Swapping residues in a nanobody against a bacterial ferredoxin

The target, a bacterial ferredoxin: MPHVVTEKCIKCKYTECVESCPVSCFHEGQNMVVIDPDTCIDCGVCETTCPIGACVADSDPQAAAFADLNREYAAKWPSISSKKAPFDDADAWKDVPNKAKDHFSPEPGEGA

The starting nanobody, numbered sequentially along its chain: QVQLQESGGGLVQAGGSLRLSCAASAADFSGYFMGWYRQAPGKERAAAAAAYEGKPVIAADSVKGRFTISRDNAKNTVYLQMNSLKPEDTAVYYCAAFDVETKSPRYWGQGTQVTVSS

In silico complex, binder last:
Amino acid sequence: MPHVVTEKCIKCKYTECVESCPVSCFHEGQNMVVIDPDTCIDCGVCETTCPIGACVADSDPQAAAFADLNREYAAKWPSISSKKAPFDDADAWKDVPNKAKDHFSPEPGEGA
Amino acid sequence: QVQLQESGGGLVQAGGSLRLSCAASAADFSGYFMGWYRQAPGKERAAAAAAYEGKPVIAADSVKGRFTISRDNAKNTVYLQMNSLKPEDTAVYYCAAFDVETKSPRYWGQGTQVTVSS
């Protein structure tokens, strides 16, 4: 059962999870990252390394709401395997509610 | 088949050190992700440290600088050196492994209790 990136990642993109993933299952959008569920090995390291708790196990109540988003956009967005700097204002956005509704961007990131 | 056995747990005073060992019974250990996970009372099991292809990762910020993971491939053993222990490190510590290439089922040890008294 793969891990899932929730809306907490939107406008933050700390990417600690990217650097720590042993299988490089992350794909980059303009303002978040997502997990390819078919590549993920469910090791849970990303859940612990994310400073804001954006990556969750599939048993977490939040996971069902974002599983389809992760699968859809992992297929569309480029792979990312190297940590990048978070957005300058990431700390201001980490606890903002309803980011998937109000702030999600379908546009791809640069990847790499 | 991978069989994992943890050792090295116990009771220690705050500020002390412990070294956990996880011996793996695998014919080819080099293709395995190995990690240390801990489960504190009332909490879910969470990654503490991991090693894959010689790249150590300290997963929990609360243990960065205090915990070190290492492997001895000749002995099929992964170690967790835990220094400057705090009461919040009290947990059952589990070793886990799985073959990254095949994504084989996760293998878990039986766990070793670490208790840090104040």
């Amino acid at each position: 059962m793969p891990h899932v990136v929730t809306e907490k990642c939107i406008k933050c993109k700390y990417t600690e999870c990217v650097e720590s993933c042993p299988v490089s299952c992350f794909h980059e959008g303009q303002n978040m990252v997502v997990i390819d569920p078919d590549t993920c090995i469910d090791c849970g390291v990303c859940e612990t390394t994310c400073p804001i708790g954006a990556c969750v196990a599939d048993s977490d109540p939040q996971a069902a709401a974002f599983a389809d988003l992760n699968r859809e956009y992992a297929a569309k967005w480029p792979s990312i395997s190297s940590k990048k700097a978070p957005f300058d204002d990431a700390d201001a956005w980490k606890d903002v509610p309803n980011k998937a509704k109000d702030h999600f961007s379908p546009e791809p990131g640069e990847g790499a | 088949q991978v069989q994992l056995q943890e050792s090295g747990g116990g009771l220690v005073q705050a500020g002390g050190s412990l070294r956990l060992s996880c011996a793996a019974s695998a014919a080819d250990f080099s293709g395995y992700f190995m990690g240390w996970y801990r489960q504190a009372p009332g909490k879910e099991r969470a990654a503490a440290a991991a090693a894959y292809e010689g790249k150590p990762v300290i997963a929990a910020d609360s243990v960065k600088g205090r915990f070190t993971i290492s492997r001895d491939n000749a002995k099929n053993t992964v170690y967790l050196q835990m220094n400057s222990l705090k009461p919040e490190d009290t947990a059952v510590y589990y070793c886990a492994a799985f073959d990254v290439e095949t994504k084989s089922p996760r293998y878990w040890g039986q766990g070793t209790q670490v208790t840090v008294s104040s």

All structures and binding outcomes here are computed predictions, with no experiment behind them.

1. Q: Is the variant with Phe98 to Leu, in the binder's CDR3, expected to keep, gain or lose binding? A: It is predicted to lose a great deal. In the starting design, Phe98 rests against Ile41 and Cys43 in a loop of the target, whereas the Leu variant cannot be placed reliably. Leucine is also hydrophobic, so the broad, flat shape of the ring probably matters. The starting design remains the parent sequence, the best so far and the basis for the next swap.

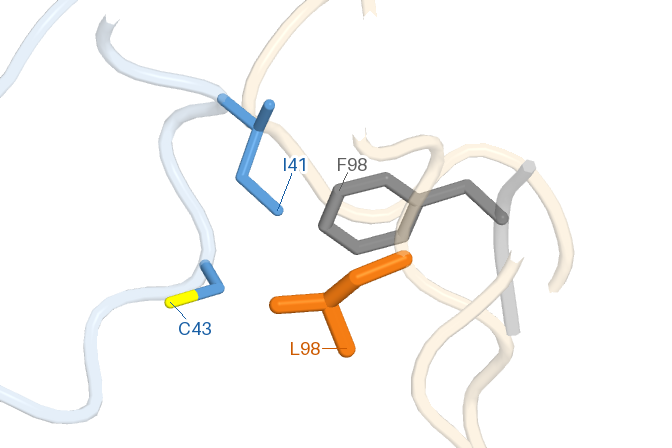
Phe98 to Leu, overlaid on the earlier pose near target Ile41 and Cys43, with the old side chain gray, the new one orange and target residues blue. In every panel, a dashed line is a polar contact in that particular model; the discussion ignores those that don't recur across predictions.

2. Q: Do Phe33 to Glu in CDR1 and Phe98 to Ile, made together, push affinity up or down? A: Far down, in the prediction. The binder's Phe33 covers the target's Pro22, Cys43 and Val45, and Phe98 covers Ile41 and Cys43. Without these rings, no dependable complex emerges. A charge on a nonpolar patch and a smaller, branched residue at 98 could each do harm, but their effects cannot be separated. Neither swap is kept.

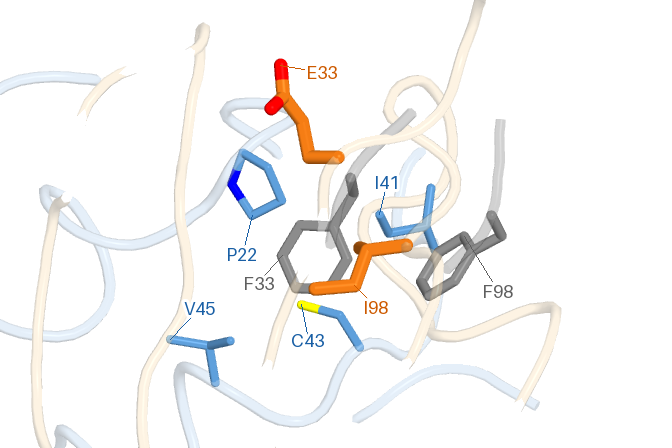
Phe33 to Glu and Phe98 to Ile, overlaid on the earlier pose beside target Pro22, Ile41, Cys43 and Val45.

3. Q: Does Phe33 to Ile reduce the binder's affinity? A: Yes, predicted affinity falls sharply. Phe33 spans the target's Pro22, Cys43 and Val45, while the Ile variant finds no convincing position. This swap stands alone and adds no charge, which suggests that hydrophobicity is not enough without the reach and shape of the ring. Phe33 stays.

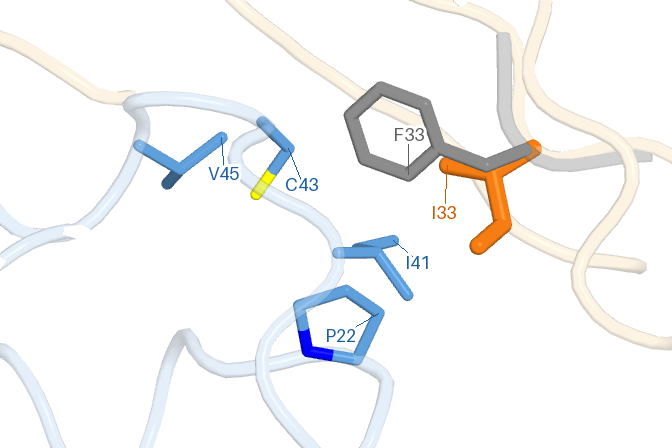
Phe33 to Ile, overlaid on the earlier pose among target Pro22, Ile41, Cys43 and Val45.

4. Q: Should I expect Glu53 to Arg in CDR2, together with Lys103 to Arg in CDR3, to leave binding intact or change it? A: Expect a change for the better. The binder's Lys103 lies against the target's Thr39 and Ile41, while Arg103 hydrogen-bonds to the backbone of Asp38, Thr39 and Cys40. Arginine's several donors plausibly suit this loop's carbonyls. Residue 53 has no lasting contact in either form, though its charge reversal could help near an acidic target, so the credit belongs to the pair. Both enter the parent sequence.

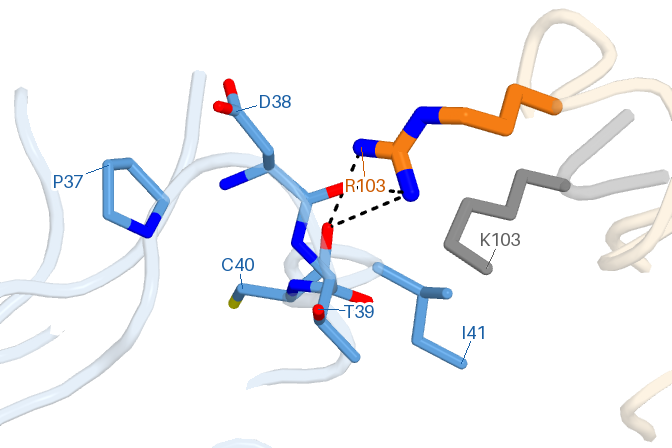
Lys103 to Arg beside the target loop from Pro37 to Ile41.

5. Q: Is a variant combining Phe33 to Trp with Tyr52 to Ile, in CDR2, likely to keep, gain or lose binding? A: It is likely to lose heavily. In the parent sequence, Phe33 touches the target's Pro22, Ile41 and Cys43, and Tyr52 also leans on Pro22. The variant has no trustworthy bound arrangement. Tryptophan may be too bulky, or isoleucine may be a poor substitute for a ring against proline, and either could be responsible. Both swaps are dropped.

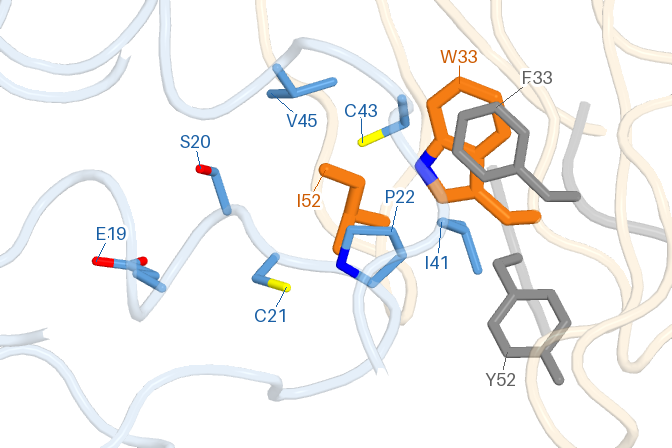
Phe33 to Trp and Tyr52 to Ile near target Glu19 to Pro22, Ile41, Cys43 and Val45.

6. Q: Which way does Pro105 to Leu, in CDR3, push affinity? A: Neither way, the prediction suggests. Neither residue makes a persistent contact with the target. Nearby, the binder's Arg103 gains a close contact with target Asp38 and gives up its hydrogen bond to the Thr39 backbone, apparently an even trade. The parent sequence keeps Pro105.

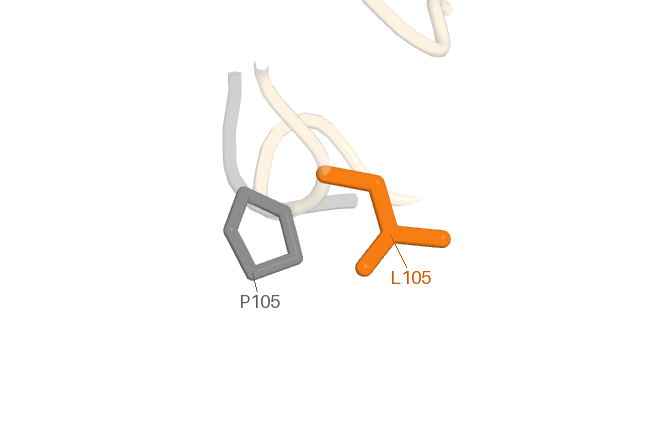
Pro105 to Leu, with no target residue near enough to draw.

7. Q: Does Pro56 to Leu, in CDR2, lower affinity for the target? A: No, predicted affinity increases. Residue 56 has no regular contact with the target before or after, so the contacts do not explain the gain. One possibility is that removing proline's backbone constraint helps its neighbours, Lys55 and Val57, settle against the target's helix around Glu19 and Ser20. Leu56 joins the parent sequence.

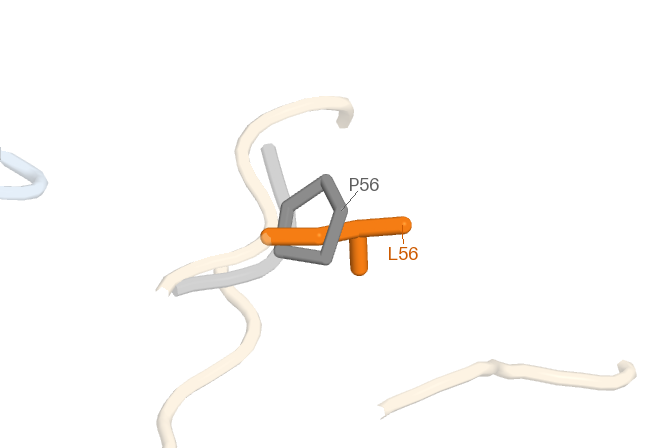
Pro56 to Leu, with no target residue within drawing range.

8. Q: Will Ala50 to Val, in CDR2, leave binding as it is or change it? A: It is predicted to change it, much for the worse. The binder's Ala50 only grazes Val45 in a target helix, and with valine the complex becomes uncertain. A light contact need not mean spare room, and this position may accept little more than a methyl group. Ala50 is retained.

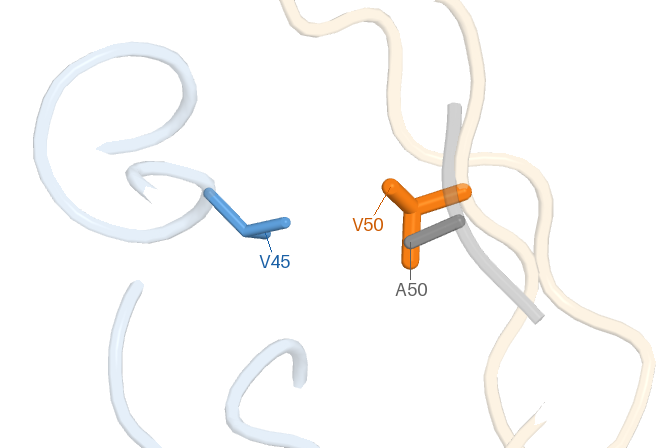
Ala50 to Val beside target Val45.

9. Q: Is the variant with Ala59 to Tyr, in CDR2, expected to keep, gain or lose binding? A: A large loss is expected. The binder's Ala59 sits against the target's helical Thr48, while the Tyr variant yields no reliable placement. The chains probably approach too closely here to admit a ring, especially as the starting design has a backbone-to-backbone hydrogen bond between Ala59 and target Thr49. The swap is discarded.

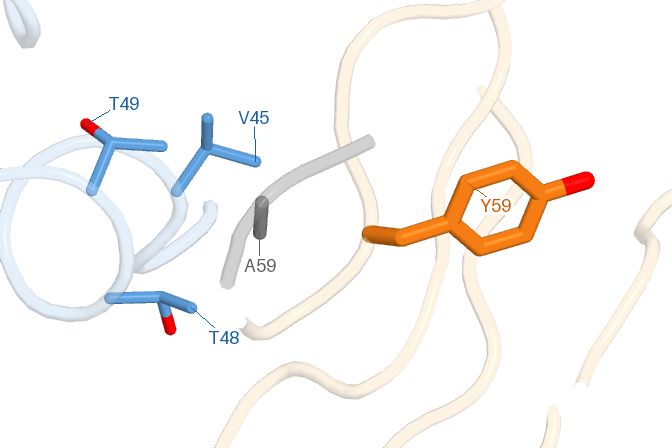
Ala59 to Tyr near target Val45, Thr48 and Thr49.

10. Q: With Leu56 now in the parent sequence, does Pro105 to Leu move affinity up or down? A: In neither direction, as modelled. Residue 105 again has no consistent target contact. The binder's Phe98 trades target Ile41 for Cys43, and Arg103 picks up a contact with Asp38. These small rearrangements appear to leave the interface about as good as before, and Pro105 stays.

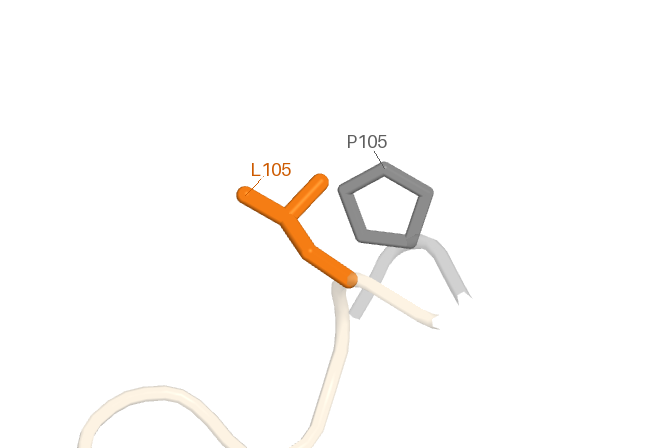
Pro105 to Leu in the design carrying Leu56, with no target residue close enough to show.

11. Q: Does Arg106 to Tyr, in CDR3, weaken the binder's affinity? A: No, the computed affinity rises. Arg106 hydrogen-bonds to the backbone of the target's Ile41 and Asp42. Tyr106 keeps only the bond to Ile41, and the binder's Arg103 loses its bond to the Asp38 backbone. A tally of hydrogen bonds would therefore mislead. Perhaps the stiffer tyrosine presents its donor with less need to order a flexible chain. Tyr106 is carried forward.

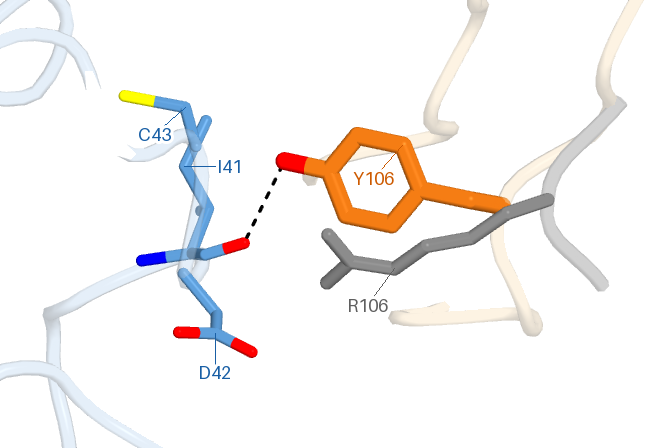
Arg106 to Tyr beside target Ile41, Asp42 and Cys43.

12. Q: Should I expect Tyr106 to Glu to preserve binding or alter it? A: Expect it to become much worse. Tyr106 bonds to the target's Ile41 backbone, while Glu106 holds no lasting contact. Glutamate's side chain normally cannot donate a hydrogen bond, and its charge may be repelled by target Asp42. The binder's Arg103 regains its bond to the Asp38 backbone, evidently without making up the loss. Tyr106 remains.

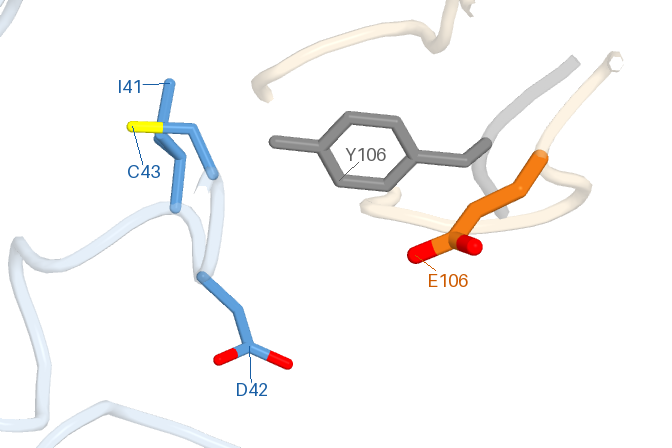
Tyr106 to Glu near target Ile41, Asp42 and Cys43.

13. Q: Is the Tyr106 to Asn variant likely to keep, gain or lose binding? A: It is likely to lose much of it. The bond to the target's Ile41 backbone disappears, Asn106 makes no regular contact in its place, and the binder's Phe98 slides from Ile41 to Cys43. Asparagine is neutral and can donate hydrogen bonds, so its problem is probably that it is too short. The parent sequence is unchanged.

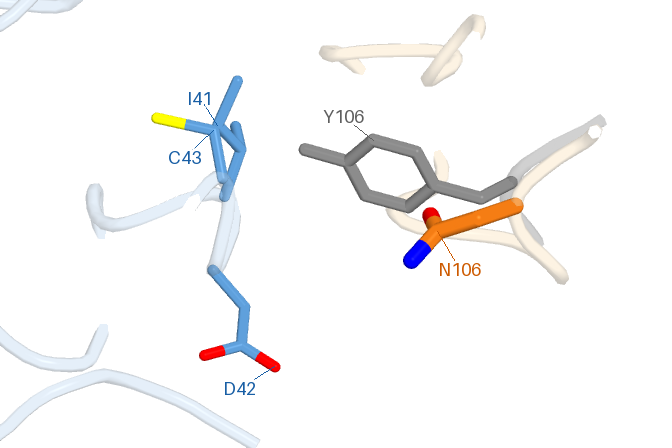
Tyr106 to Asn near target Ile41, Asp42 and Cys43.

14. Q: Does Lys55 to His, in CDR2, push affinity up or down? A: Steeply down, by prediction. The binder's Lys55 hydrogen-bonds to the backbone of target Glu19 and Cys21, where a helix gives way to a loop. His55 instead lies against Val45 and Thr49, with the binder in a different pose. Lysine's long, positively charged side chain likely suits the carbonyls exposed at the helix end and helps fix the orientation. Lys55 is kept.

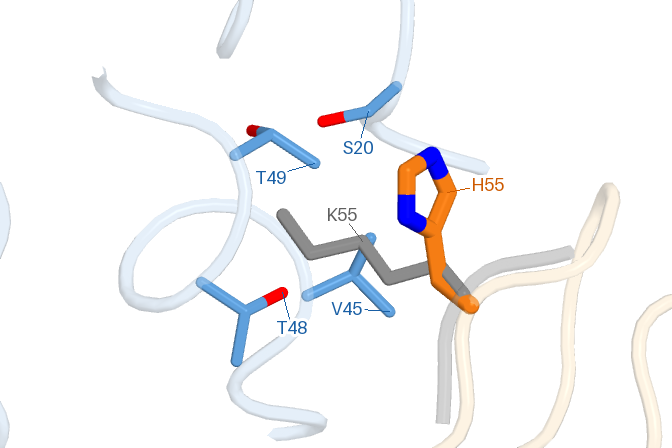
Lys55 to His, with the old binder overlaid on the new pose near target Ser20, Val45, Thr48 and Thr49.

15. Q: Does Val100 to Ala, in CDR3, reduce affinity? A: Yes, predicted affinity decreases. The binder's Val100 nestles against target Ile41, which alanine only brushes. The two lost methyl groups probably supply useful hydrophobic contact, so Val100 stays in the parent sequence.

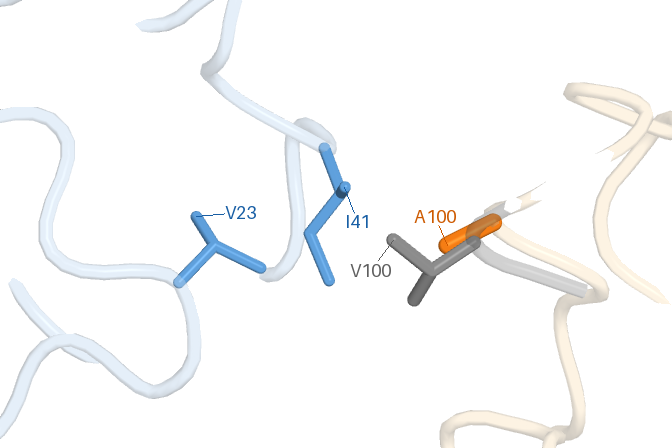
Val100 to Ala near target Val23 and Ile41.

16. Q: Would Ala50 to Pro leave binding intact or change it? A: It is expected to change it greatly, for the worse. The slight touch on target Val45 is lost and the binder shifts. Its Phe33 gains Val45, but its framework Ala47 loses both Val45 and a backbone hydrogen bond to Thr48, and its Tyr52 loses Val23. Proline is larger than alanine and lacks a backbone NH, so it may crowd the site or distort the strand. Ala50 remains.

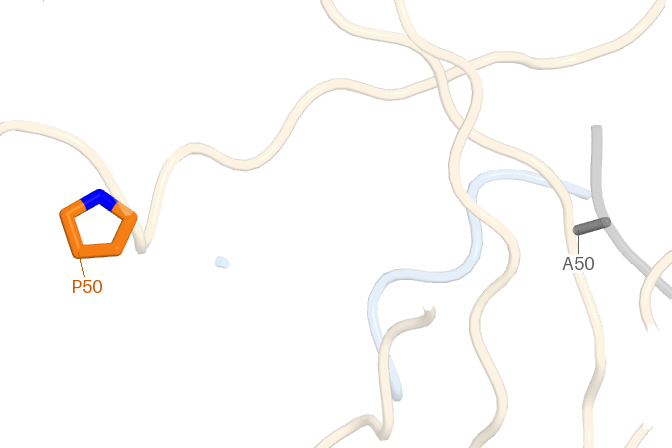
Ala50 to Pro, with the old binder overlaid on the new pose and no target residue near enough to draw.

17. Q: Is the Val100 to Arg variant expected to keep, gain or lose binding? A: It is expected to lose a great deal. Valine makes a compact contact with target Ile41, whereas the Arg variant has no credible docked position. Taken with the alanine result, this suggests a need for a medium-sized nonpolar side chain, even though the target is acidic overall. The swap is not kept.

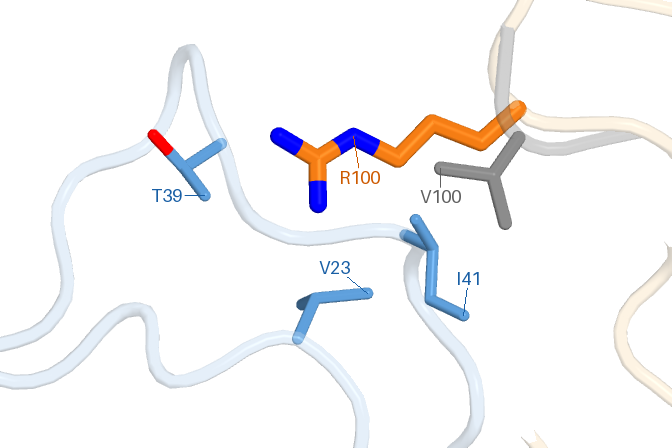
Val100 to Arg, overlaid on the earlier pose near target Val23, Thr39 and Ile41.

18. Q: In which direction does Lys55 to Tyr push affinity? A: Down, by a wide predicted margin. The hydrogen bonds to the target's Glu19 and Cys21 backbone vanish, and the binder adopts another pose, with Tyr55 against Ser20, Val45 and Thr49. As with histidine, the ring finds new contacts that apparently cannot replace lysine's hold on the helix end. Lys55 stays.

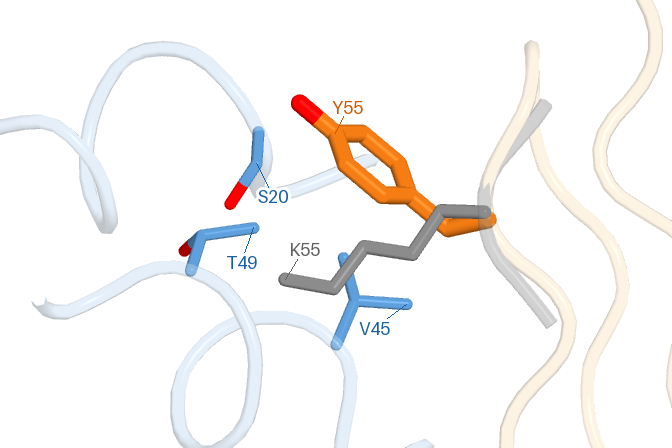
Lys55 to Tyr, with the old binder overlaid on the new pose near target Ser20, Val45 and Thr49.

19. Q: Does Tyr106 to Phe reduce affinity for the target? A: Yes, modelled affinity declines, though less than with Glu or Asn. Removing the hydroxyl costs the hydrogen bond to the target's Ile41 backbone. The ring rests on Asp42 and Cys43 instead, and the binder's Arg103 gains a bond to the Thr39 backbone. The ring thus seems useful in itself, and more useful with a donor at its tip. Tyr106 is retained.

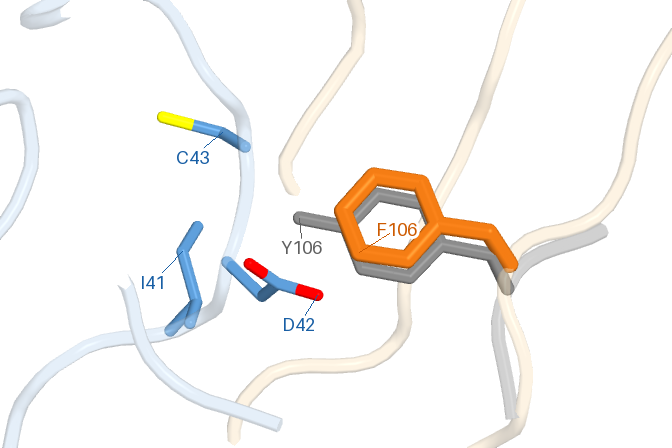
Tyr106 to Phe beside target Ile41, Asp42 and Cys43.

The best design overall is variant 11, which carries Glu53 to Arg, Pro56 to Leu, Lys103 to Arg and Arg106 to Tyr. It is predicted to bind far better than the starting nanobody, and its interface is modelled with confidence.

Its sequence: QVQLQESGGGLVQAGGSLRLSCAASAADFSGYFMGWYRQAPGKERAAAAAAYRGKLVIAADSVKGRFTISRDNAKNTVYLQMNSLKPEDTAVYYCAAFDVETRSPYYWGQGTQVTVSS

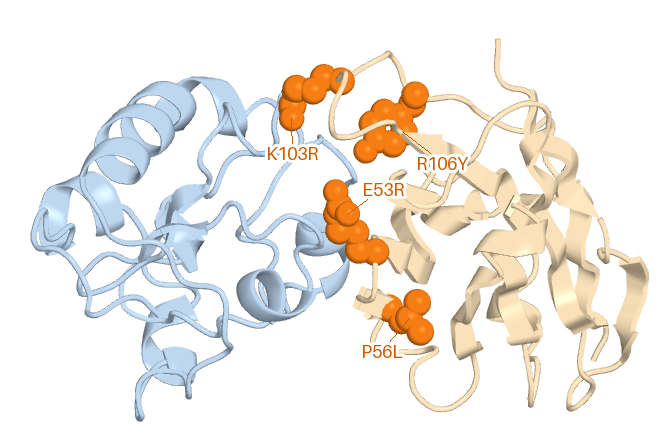
The whole final complex, with the target pale blue, the binder pale orange and the side chains that differ from the start as orange spheres.

For this target, the predictions favor a close-fitting nonpolar core over its Pro22, Val23, Ile41 and Cys43. On the binder, that means phenylalanine at 33 and 98 and valine at 100. Tyr52 also covers this patch, although it was changed only alongside another swap.

Around the core, they favor long hydrogen-bond donors that reach the target's backbone: Lys55 to Glu19 and Cys21, Arg103 to Cys40, and Tyr106 to Ile41. The binder's Tyr37 bonds to the Cys43 backbone and its Val57 rests on Ser20, but neither was varied. Facing the target helix that carries Val45 and Thr48, alanine is favored at binder positions 50 and 59, next to contacts made by the untested Ala47. Away from direct contact, Leu56 helps for reasons that remain unclear, Arg53 is supported only together with Arg103, and position 105 accepts proline or leucine.

The predictions disfavor trading the core phenylalanines for aliphatic residues, shrinking Val100 or making it arginine, putting larger residues at 50 or 59, replacing Lys55 with a ring, and placing a short or acidic side chain at 106.